# Mutating a helical minibinder against a hemerythrin-like protein

A tryptophan lies amid the helices of this binding site, with a methionine and a phenylalanine nearby. The target is a hemerythrin-like domain-containing protein from the Telluria group, possibly just one domain of it, and the binder is a 67-residue miniprotein with three helices.

Target: MQPLPPTSQDQLDQLHEHLFGMIDALLAQPASSFGAAYHRLVAAIEQDFRHEEQWMDSCHCAGAHQHREQHARMQAGLHHAASALEQGNAAPARQAAAALREWLPFHIATQDQHLLLALRRAVAS

Starting binder: MLSEEERELIMMEKFARKFLRKFFRAFESEDNEEAIEAMSEFMRDFRKFARNDEGSEEFRRFFRRVA

Folding the sequences together gives this model.
Amino acid sequence: MQPLPPTSQDQLDQLHEHLFGMIDALLAQPASSFGAAYHRLVAAIEQDFRHEEQWMDSCHCAGAHQHREQHARMQAGLHHAASALEQGNAAPARQAAAALREWLPFHIATQDQHLLLALRRAVAS
Amino acid sequence: MLSEEERELIMMEKFARKFLRKFFRAFESEDNEEAIEAMSEFMRDFRKFARNDEGSEEFRRFFRRVA
């Protein structure tokens, strides 16, 4: 189910609430179930980014290229870190999730904030 | 004409540009300790910056959201 574009800060924060929950649960998780949880997190991240990019297109958001670049670079790193899971080594993926956890609030507060403001402007017109 | 919120976001992004560059270079090289340290450096420097600009509501909201 595709969520509606956010037009308030509360709606934007609500869209990301489950991602933070998934990351925090993953970082606390023992190795035996880590791989499946990591893949679920990556899929959720990609879905979130896909929705945001569709919304950027609908409102001609300024700075969309930089926003998409951050998405692409984060996704690529998360996928690359998954390769060691095939060898039973969760450490690269666990470390990548920790880096994601540090970066994501900043990404939301800057890039997603630009998107929110653009979506609000489009509705007001 | 840009709103006050848009101007403040642009300034925050300009301030953060070098830290983001360091983050992604480290992250792409699988140096996740260095990637996390880049964000820690950003937060330390941003905290000092935000204290000096206490009148800006957007900087205070930004600090609360990323801290």

All structures and changes in binding described here come from computation, not experiment. Mutations are always in the binder, and each mutant is compared with its parent, the best design so far.

## Ala16Tyr

Ala16, in the binder's first helix, rests against the target's Phe106. What happens when it becomes a much larger tyrosine?

Result: The modelled interaction is essentially unchanged, and the parent stays. The tyrosine touches the target's Thr110 and hydrogen-bonds to it, in place of the Phe106 contact. The exchange seems to be an even one.

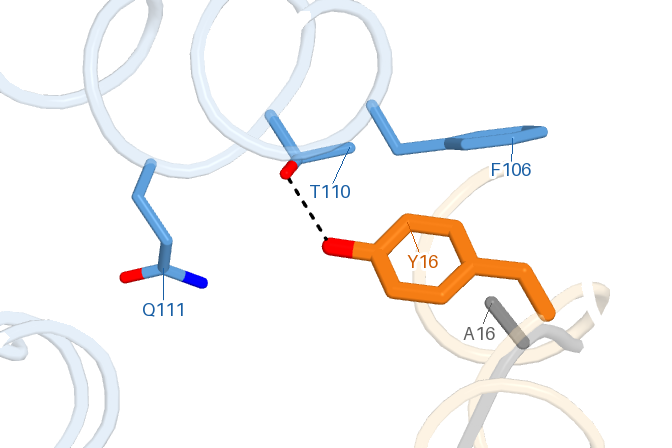
Ala16Tyr near the target's Phe106, Thr110 and Gln111, with the old side chain gray, the new one orange and target residues blue. In every panel, a dashed line is a polar contact in that particular model; a bond that most other predictions lack is treated as absent in the text.

## Phe27Asn, Ala35Asn and Arg65Lys

Phe27, in helix 1, nestles among the target's Met74, Gly77, Leu78, Ala96 and Ala99. Ala35 in helix 2 grazes Ala99, while Arg65 in helix 3 meets the target's Gln9 and Ala109 and hydrogen-bonds to Gln113. How do two asparagines and a lysine fare here?

Result: The combination is computed to be highly unfavorable and is dropped. No reliable binding arrangement emerges. Putting a small polar amide in Phe27's nonpolar pocket is the likeliest cause, though the mutations cannot be separated.

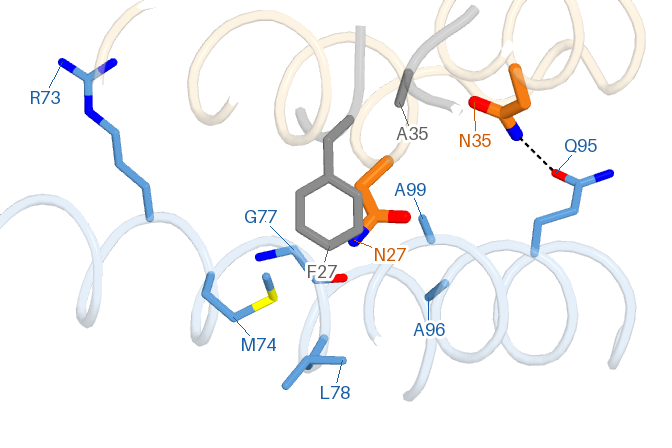
Phe27Asn and Ala35Asn with the target's Met74, Gly77, Leu78, Ala96 and Ala99.

## Phe23Tyr

Phe23, in helix 1, lies against the target's Met74, Ala99 and Trp103. What does adding a hydroxyl to its ring do?

Result: The modelled interaction gets much weaker, so phenylalanine stays. Tyrosine keeps the same neighbors and even hydrogen-bonds to the backbone of Ala99. That bond probably cannot repay the cost of taking a hydroxyl out of water and fitting it into a snug, nonpolar space.

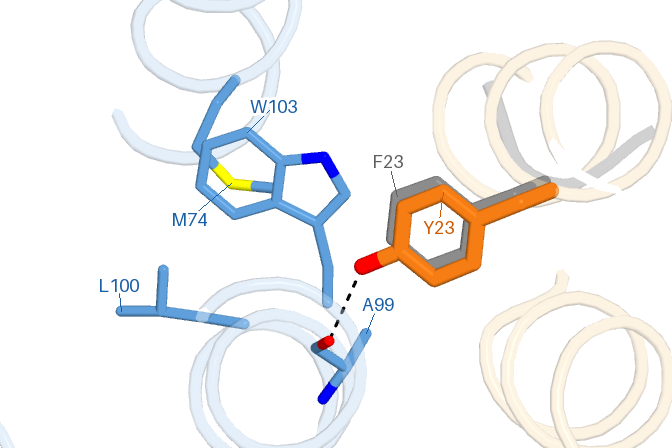
Phe23Tyr among the target's Met74, Ala99, Leu100 and Trp103.

## Ile10Leu

Ile10, in helix 1, only brushes the target's His114. Does its isomer leucine behave differently?

Result: Predicted binding holds steady, and the parent is kept. Leucine sits more fully against His114, but this contact apparently adds little.

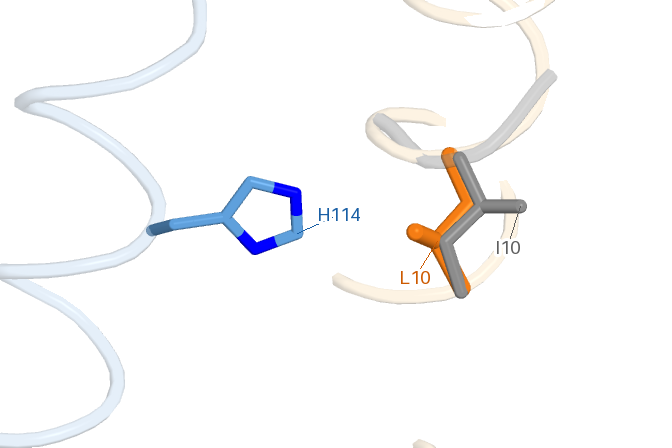
Ile10Leu beside the target's His114.

## Glu13Phe, Arg25Leu and Ile36Thr

In helix 1, Glu13 touches the target's Thr110 and His114 and hydrogen-bonds to Gln111 and His114, while Arg25 hardly reaches Arg73. Ile36 in helix 2 covers the target's Ala98, Ala99 and Glu102. What follows from changing all three?

Result: The modelled interaction gets weaker, and the mutant is set aside. Phe13 touches Thr110, Gln111 and His114 but cannot replace the hydrogen bonds. Leu25 stays marginal, and Thr36 retains only a faint contact with Glu102. The lost bonds, the lost nonpolar cover or both could be responsible.

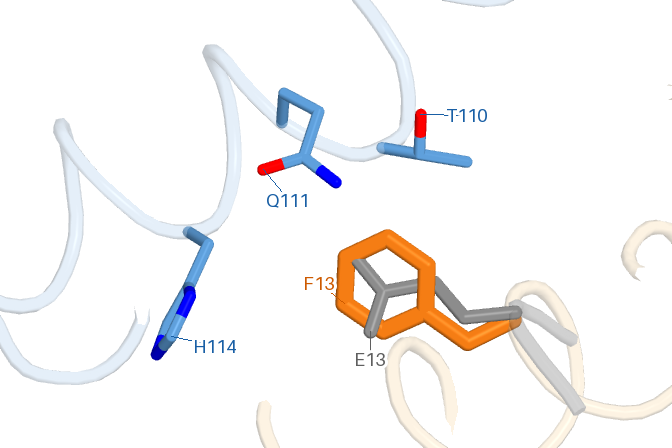
Glu13Phe with the target's Thr110, Gln111 and His114.

## Val66Ser

Val66, near the end of helix 3, leans on the target's Pro105. What is the effect of a smaller, polar serine?

Result: The modelled interaction gets stronger, and this mutant becomes the parent. Serine scarcely touches Pro105, so its own contacts do not explain the gain. Elsewhere, the binder's Glu5 gains a hydrogen bond to the target's Gln113, and Met12 settles against Phe106 and Thr110 as Phe62 leaves Thr110. Removing the valine may let the binder seat itself a little differently.

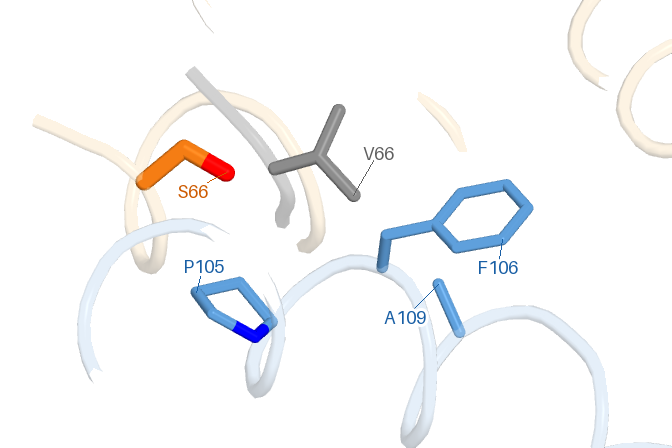
Val66Ser near the target's Pro105, Phe106 and Ala109.

## Phe24Asn

Phe24, in helix 1, spans the target's Gln70, Arg73, Met74 and Trp103. Can asparagine serve in this partly polar setting?

Result: The mutation is computed to be very unfavorable, leaving no dependable model of the complex, and is discarded. Asparagine can form hydrogen bonds, but it probably lacks the reach and broad surface needed to cover this patch.

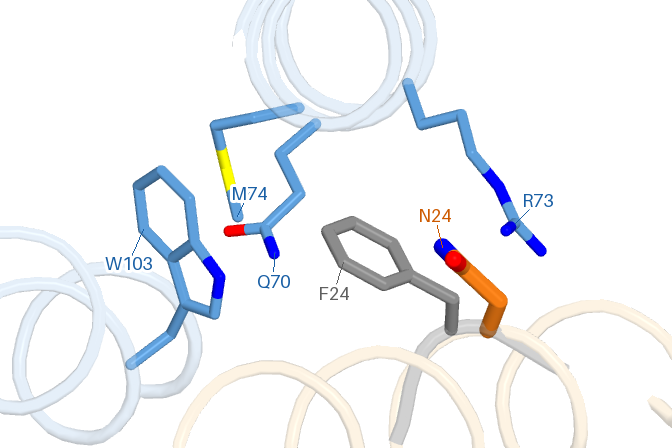
Phe24Asn, overlaid on the parent's pose, with the target's Gln70, Arg73, Met74 and Trp103.

## Phe24Tyr, Glu30Gly and Met43Lys

Phe24 again starts against the target's Gln70, Arg73, Met74 and Trp103. Glu30, in the loop after helix 1, hydrogen-bonds to the target's His80, and Met43 in helix 2 has no lasting target contact. How do tyrosine, glycine and lysine compare?

Result: Together they are computed to be favorable, and all three enter the new parent. Tyr24 gives up Met74 but keeps its other neighbors and hydrogen-bonds to Gln70 and Trp103. Lys43 forms a salt bridge with the target's Glu102, while Gly30 nearly loses touch with His80. The binder's Asn32 and Glu33 gain hydrogen bonds to the target's Pro92 backbone and Gln95, respectively, although some packing elsewhere is lost. The new polar pairings plausibly help, but no single mutation can take the credit.

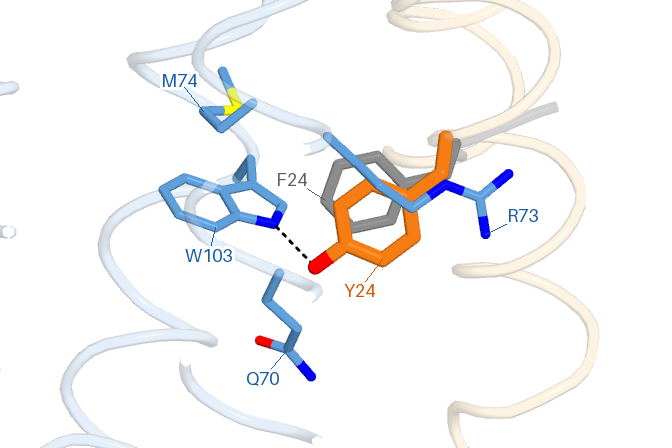
Phe24Tyr with the target's Gln70, Arg73, Met74 and Trp103.

## Phe62Glu

In the current parent, Phe62 of helix 3 sits against the target's Pro105 and Phe106. What if it becomes glutamate?

Result: The modelled interaction gets far weaker, and Phe62 is retained. Glutamate touches the target's Ala109 and lies near its Asp13, another negative charge. The binder's Phe59 moves onto Phe106, but Met12 loses its contacts. Charge repulsion and the missing ring probably both contribute.

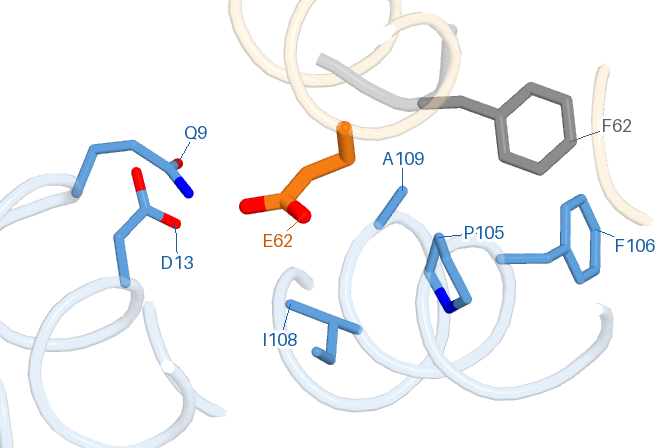
Phe62Glu near the target's Asp13, Pro105, Phe106 and Ala109.

## Glu28Trp

Glu28, in helix 1, forms a salt bridge with the target's Arg73. How does a large aromatic side chain compare?

Result: Tryptophan is computed to be unfavorable and is not kept. It lies against the target's Ala76 instead, and the binder's Tyr24 loses its hydrogen bond to Gln70. A small nonpolar contact seems poor compensation for the charge pair.

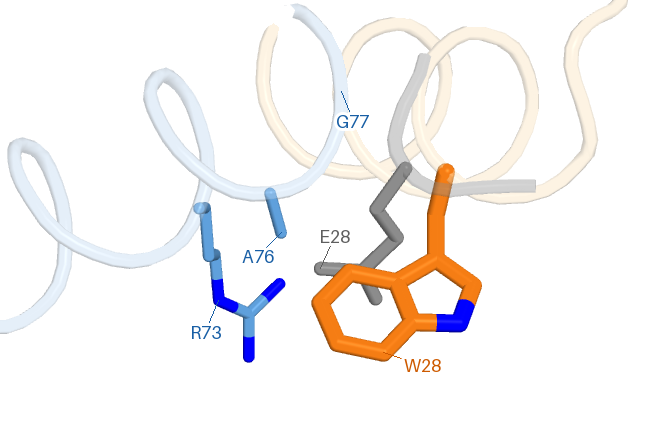
Glu28Trp with the target's Arg73, Ala76 and Gly77.

## Arg61Lys

Arg61, in helix 3, touches and hydrogen-bonds to the target's Gln9. Is lysine, with the same charge, equivalent?

Result: The modelled interaction gets weaker, so arginine remains. Lysine finds no stable partner on the target. Arginine's longer reach and broad hydrogen-bonding tip probably matter more here than charge alone.

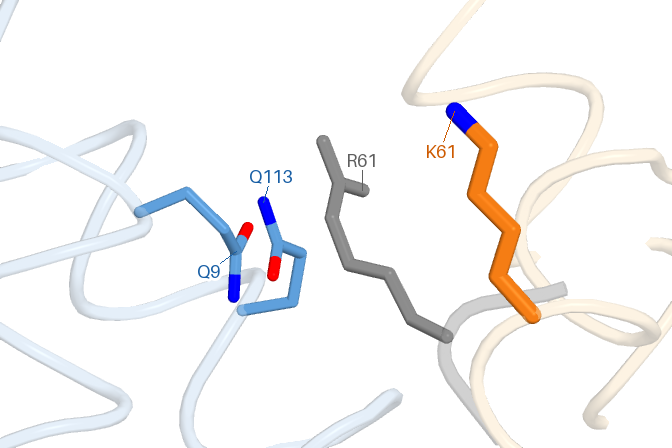
Arg61Lys near the target's Gln9 and Gln113.

## Leu20Asn

The binder's Leu20, in helix 1, presses against the target's Phe106. What happens with asparagine, similar in size but polar?

Result: This change is computed to be strongly unfavorable, and the parent stands. Asparagine only skims Phe106, and new contacts elsewhere do not make up for it. The ring likely needs a nonpolar partner, and asparagine is also less suited to a helix than leucine.

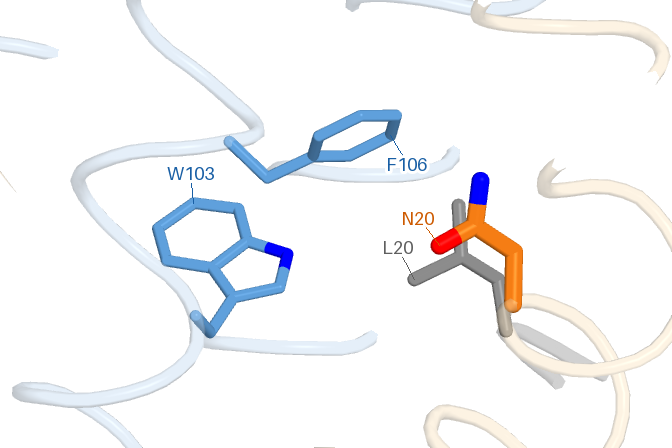
Leu20Asn beside the target's Trp103 and Phe106.

## Phe27Trp, Glu28Arg and Phe46Ile

Phe27 occupies the pocket between the target's Met74, Leu78 and Ala96, Glu28 pairs with Arg73, and Phe46 in helix 2 touches Phe106. What comes of a bigger ring, a reversed charge and an isoleucine?

Result: The modelled interaction becomes much weaker, and none of these is adopted. Trp27 keeps the pocket contacts and adds a hydrogen bond to the backbone of Arg73. However, Arg28 puts a positive charge beside that arginine, and Ile46 loses steady contact with the target. Repulsion is a plausible cause, and tryptophan's own effect remains unknown.

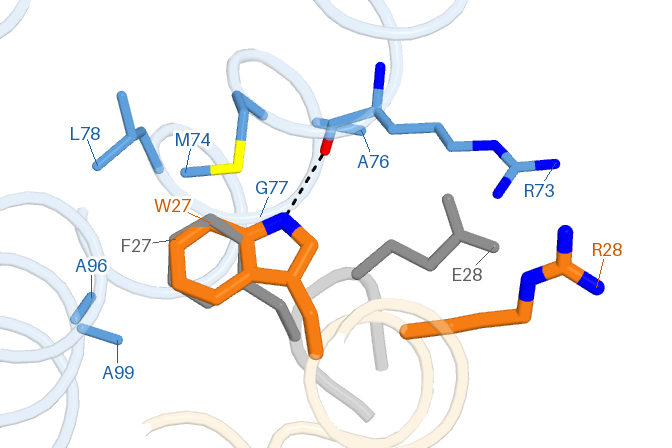
Phe27Trp and Glu28Arg with the target's Arg73, Met74, Leu78, Ala96 and Ala99.

## Leu9Arg, Glu13His and Tyr24Trp

Along helix 1, Leu9 rests on the target's Gln113 and His114, Glu13 hydrogen-bonds to Gln111 and His114, and Tyr24 hydrogen-bonds to Gln70 and Trp103. How do arginine, histidine and tryptophan perform?

Result: The set is computed to be unfavorable, and the parent carries on. Arg9 adds a hydrogen bond to His114 and a contact with Thr110. His13 only touches Thr110, and Trp24 reaches Met74 but forms neither of tyrosine's bonds. The net loss of hydrogen bonds may explain the decline.

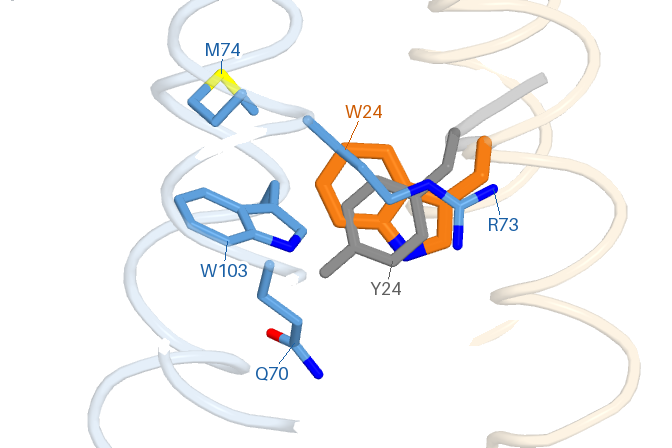
Tyr24Trp with the target's Gln70, Arg73, Met74 and Trp103.

## Ile10Met

Ile10 still makes only glancing contact with the target's His114. Does a flexible methionine change anything?

Result: The modelled interaction stays about the same, so isoleucine is left in place. Methionine also just brushes His114. As with leucine, the outcome suggests a tolerant position at the edge of the interface.

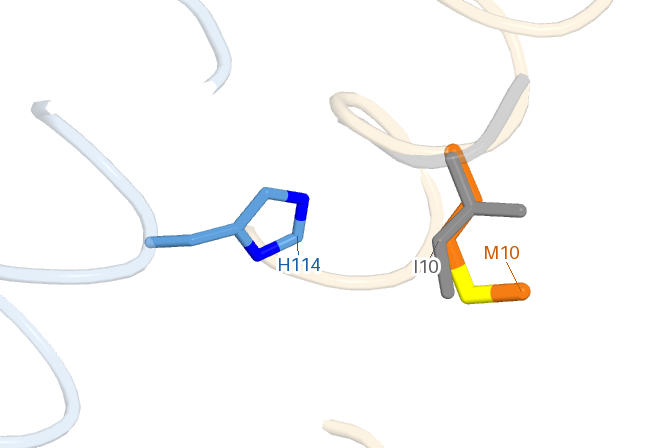
Ile10Met beside the target's His114.

## Leu9Lys, Glu13Pro and Arg61Glu

Leu9 touches the target's Gln113 and His114, Glu13 bonds to Gln111 and His114, and Arg61 bonds to the target's Gln9. What do lysine, proline and glutamate do in their places?

Result: Computed to be highly unfavorable, this mutant yields no trustworthy complex and is dropped. Proline lacks the backbone NH that a helix relies on and may distort helix 1. The other two mutations also replace residues that contact the target, so the cause is uncertain.

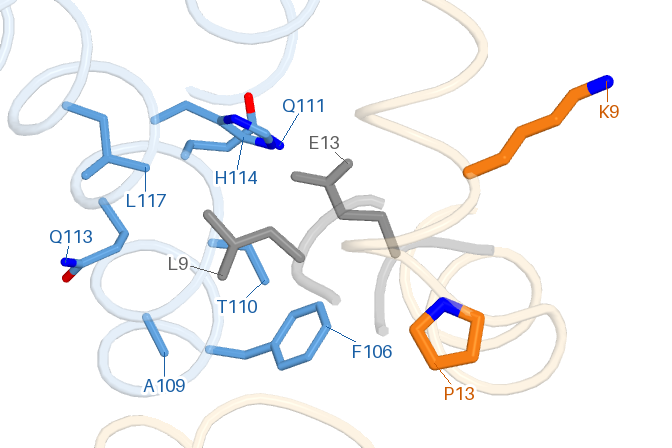
Leu9Lys and Glu13Pro, overlaid on the parent's pose, with the target's Thr110, Gln111, Gln113 and His114.

## Leu9Phe, Phe27Arg and Glu33Trp

Leu9 lies against the target's Gln113 and His114, Phe27 fills the pocket by Met74 and Leu78, and Glu33 in helix 2 hydrogen-bonds to Gln95. How does the binder respond to these replacements?

Result: The modelled interaction gets far weaker, with no convincing bound arrangement, and the parent is unchanged. Burying arginine's charge in the nonpolar pocket is the leading suspect. That fits the earlier Phe27Asn mutant, although neither changes position 27 alone.

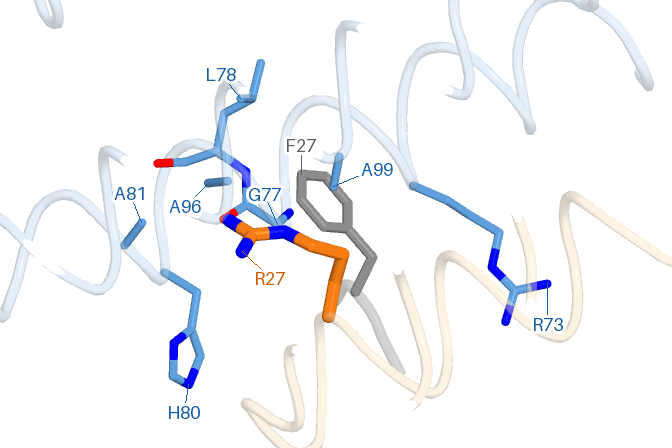
Phe27Arg, overlaid on the parent's pose, with the target's Gly77, Leu78, Ala96 and Ala99.

## The final design

The best design carries Phe24Tyr, Glu30Gly, Met43Lys and Val66Ser. Its modelled interaction is much stronger than the starting binder's, and its interface is predicted with confidence.

Final binder: MLSEEERELIMMEKFARKFLRKFYRAFESGDNEEAIEAMSEFKRDFRKFARNDEGSEEFRRFFRRSA

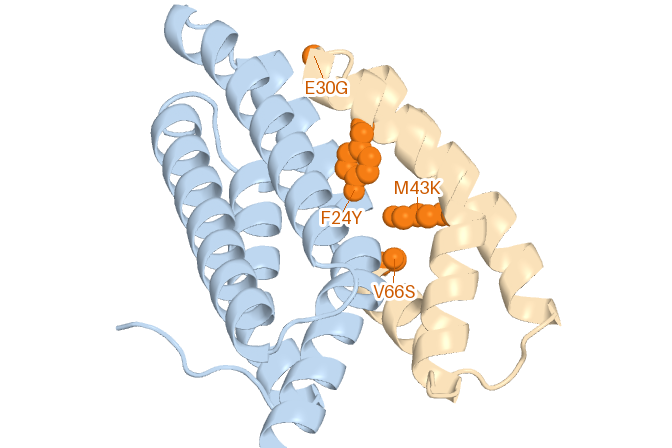
The final complex, with the target pale blue, the binder pale orange and side chains that differ from the start as orange spheres.

## What this target wants

The predictions favor a nonpolar center. The binder's Phe23 and Phe27 fill the surface around the target's Met74 and Ala99, while Leu20 and Phe62 cover the target's Phe106. Position 24 appears to need a ring, with tyrosine able to bond to the target's Gln70 and Trp103.

Around that center, they favor matched polar partners: binder Glu28 with target Arg73, Arg61 with Gln9 and, on evidence from combined mutations only, Glu13 with Gln111 and His114, and Lys43 with Glu102. Serine is preferred to valine at binder position 66, while positions 10 and 16 tolerate the replacements tried.

The predictions argue against polar groups in the nonpolar center, even a hydroxyl on Phe23, and against like charges near the target's Asp13 or Arg73. Proline within helix 1 is probably best avoided too.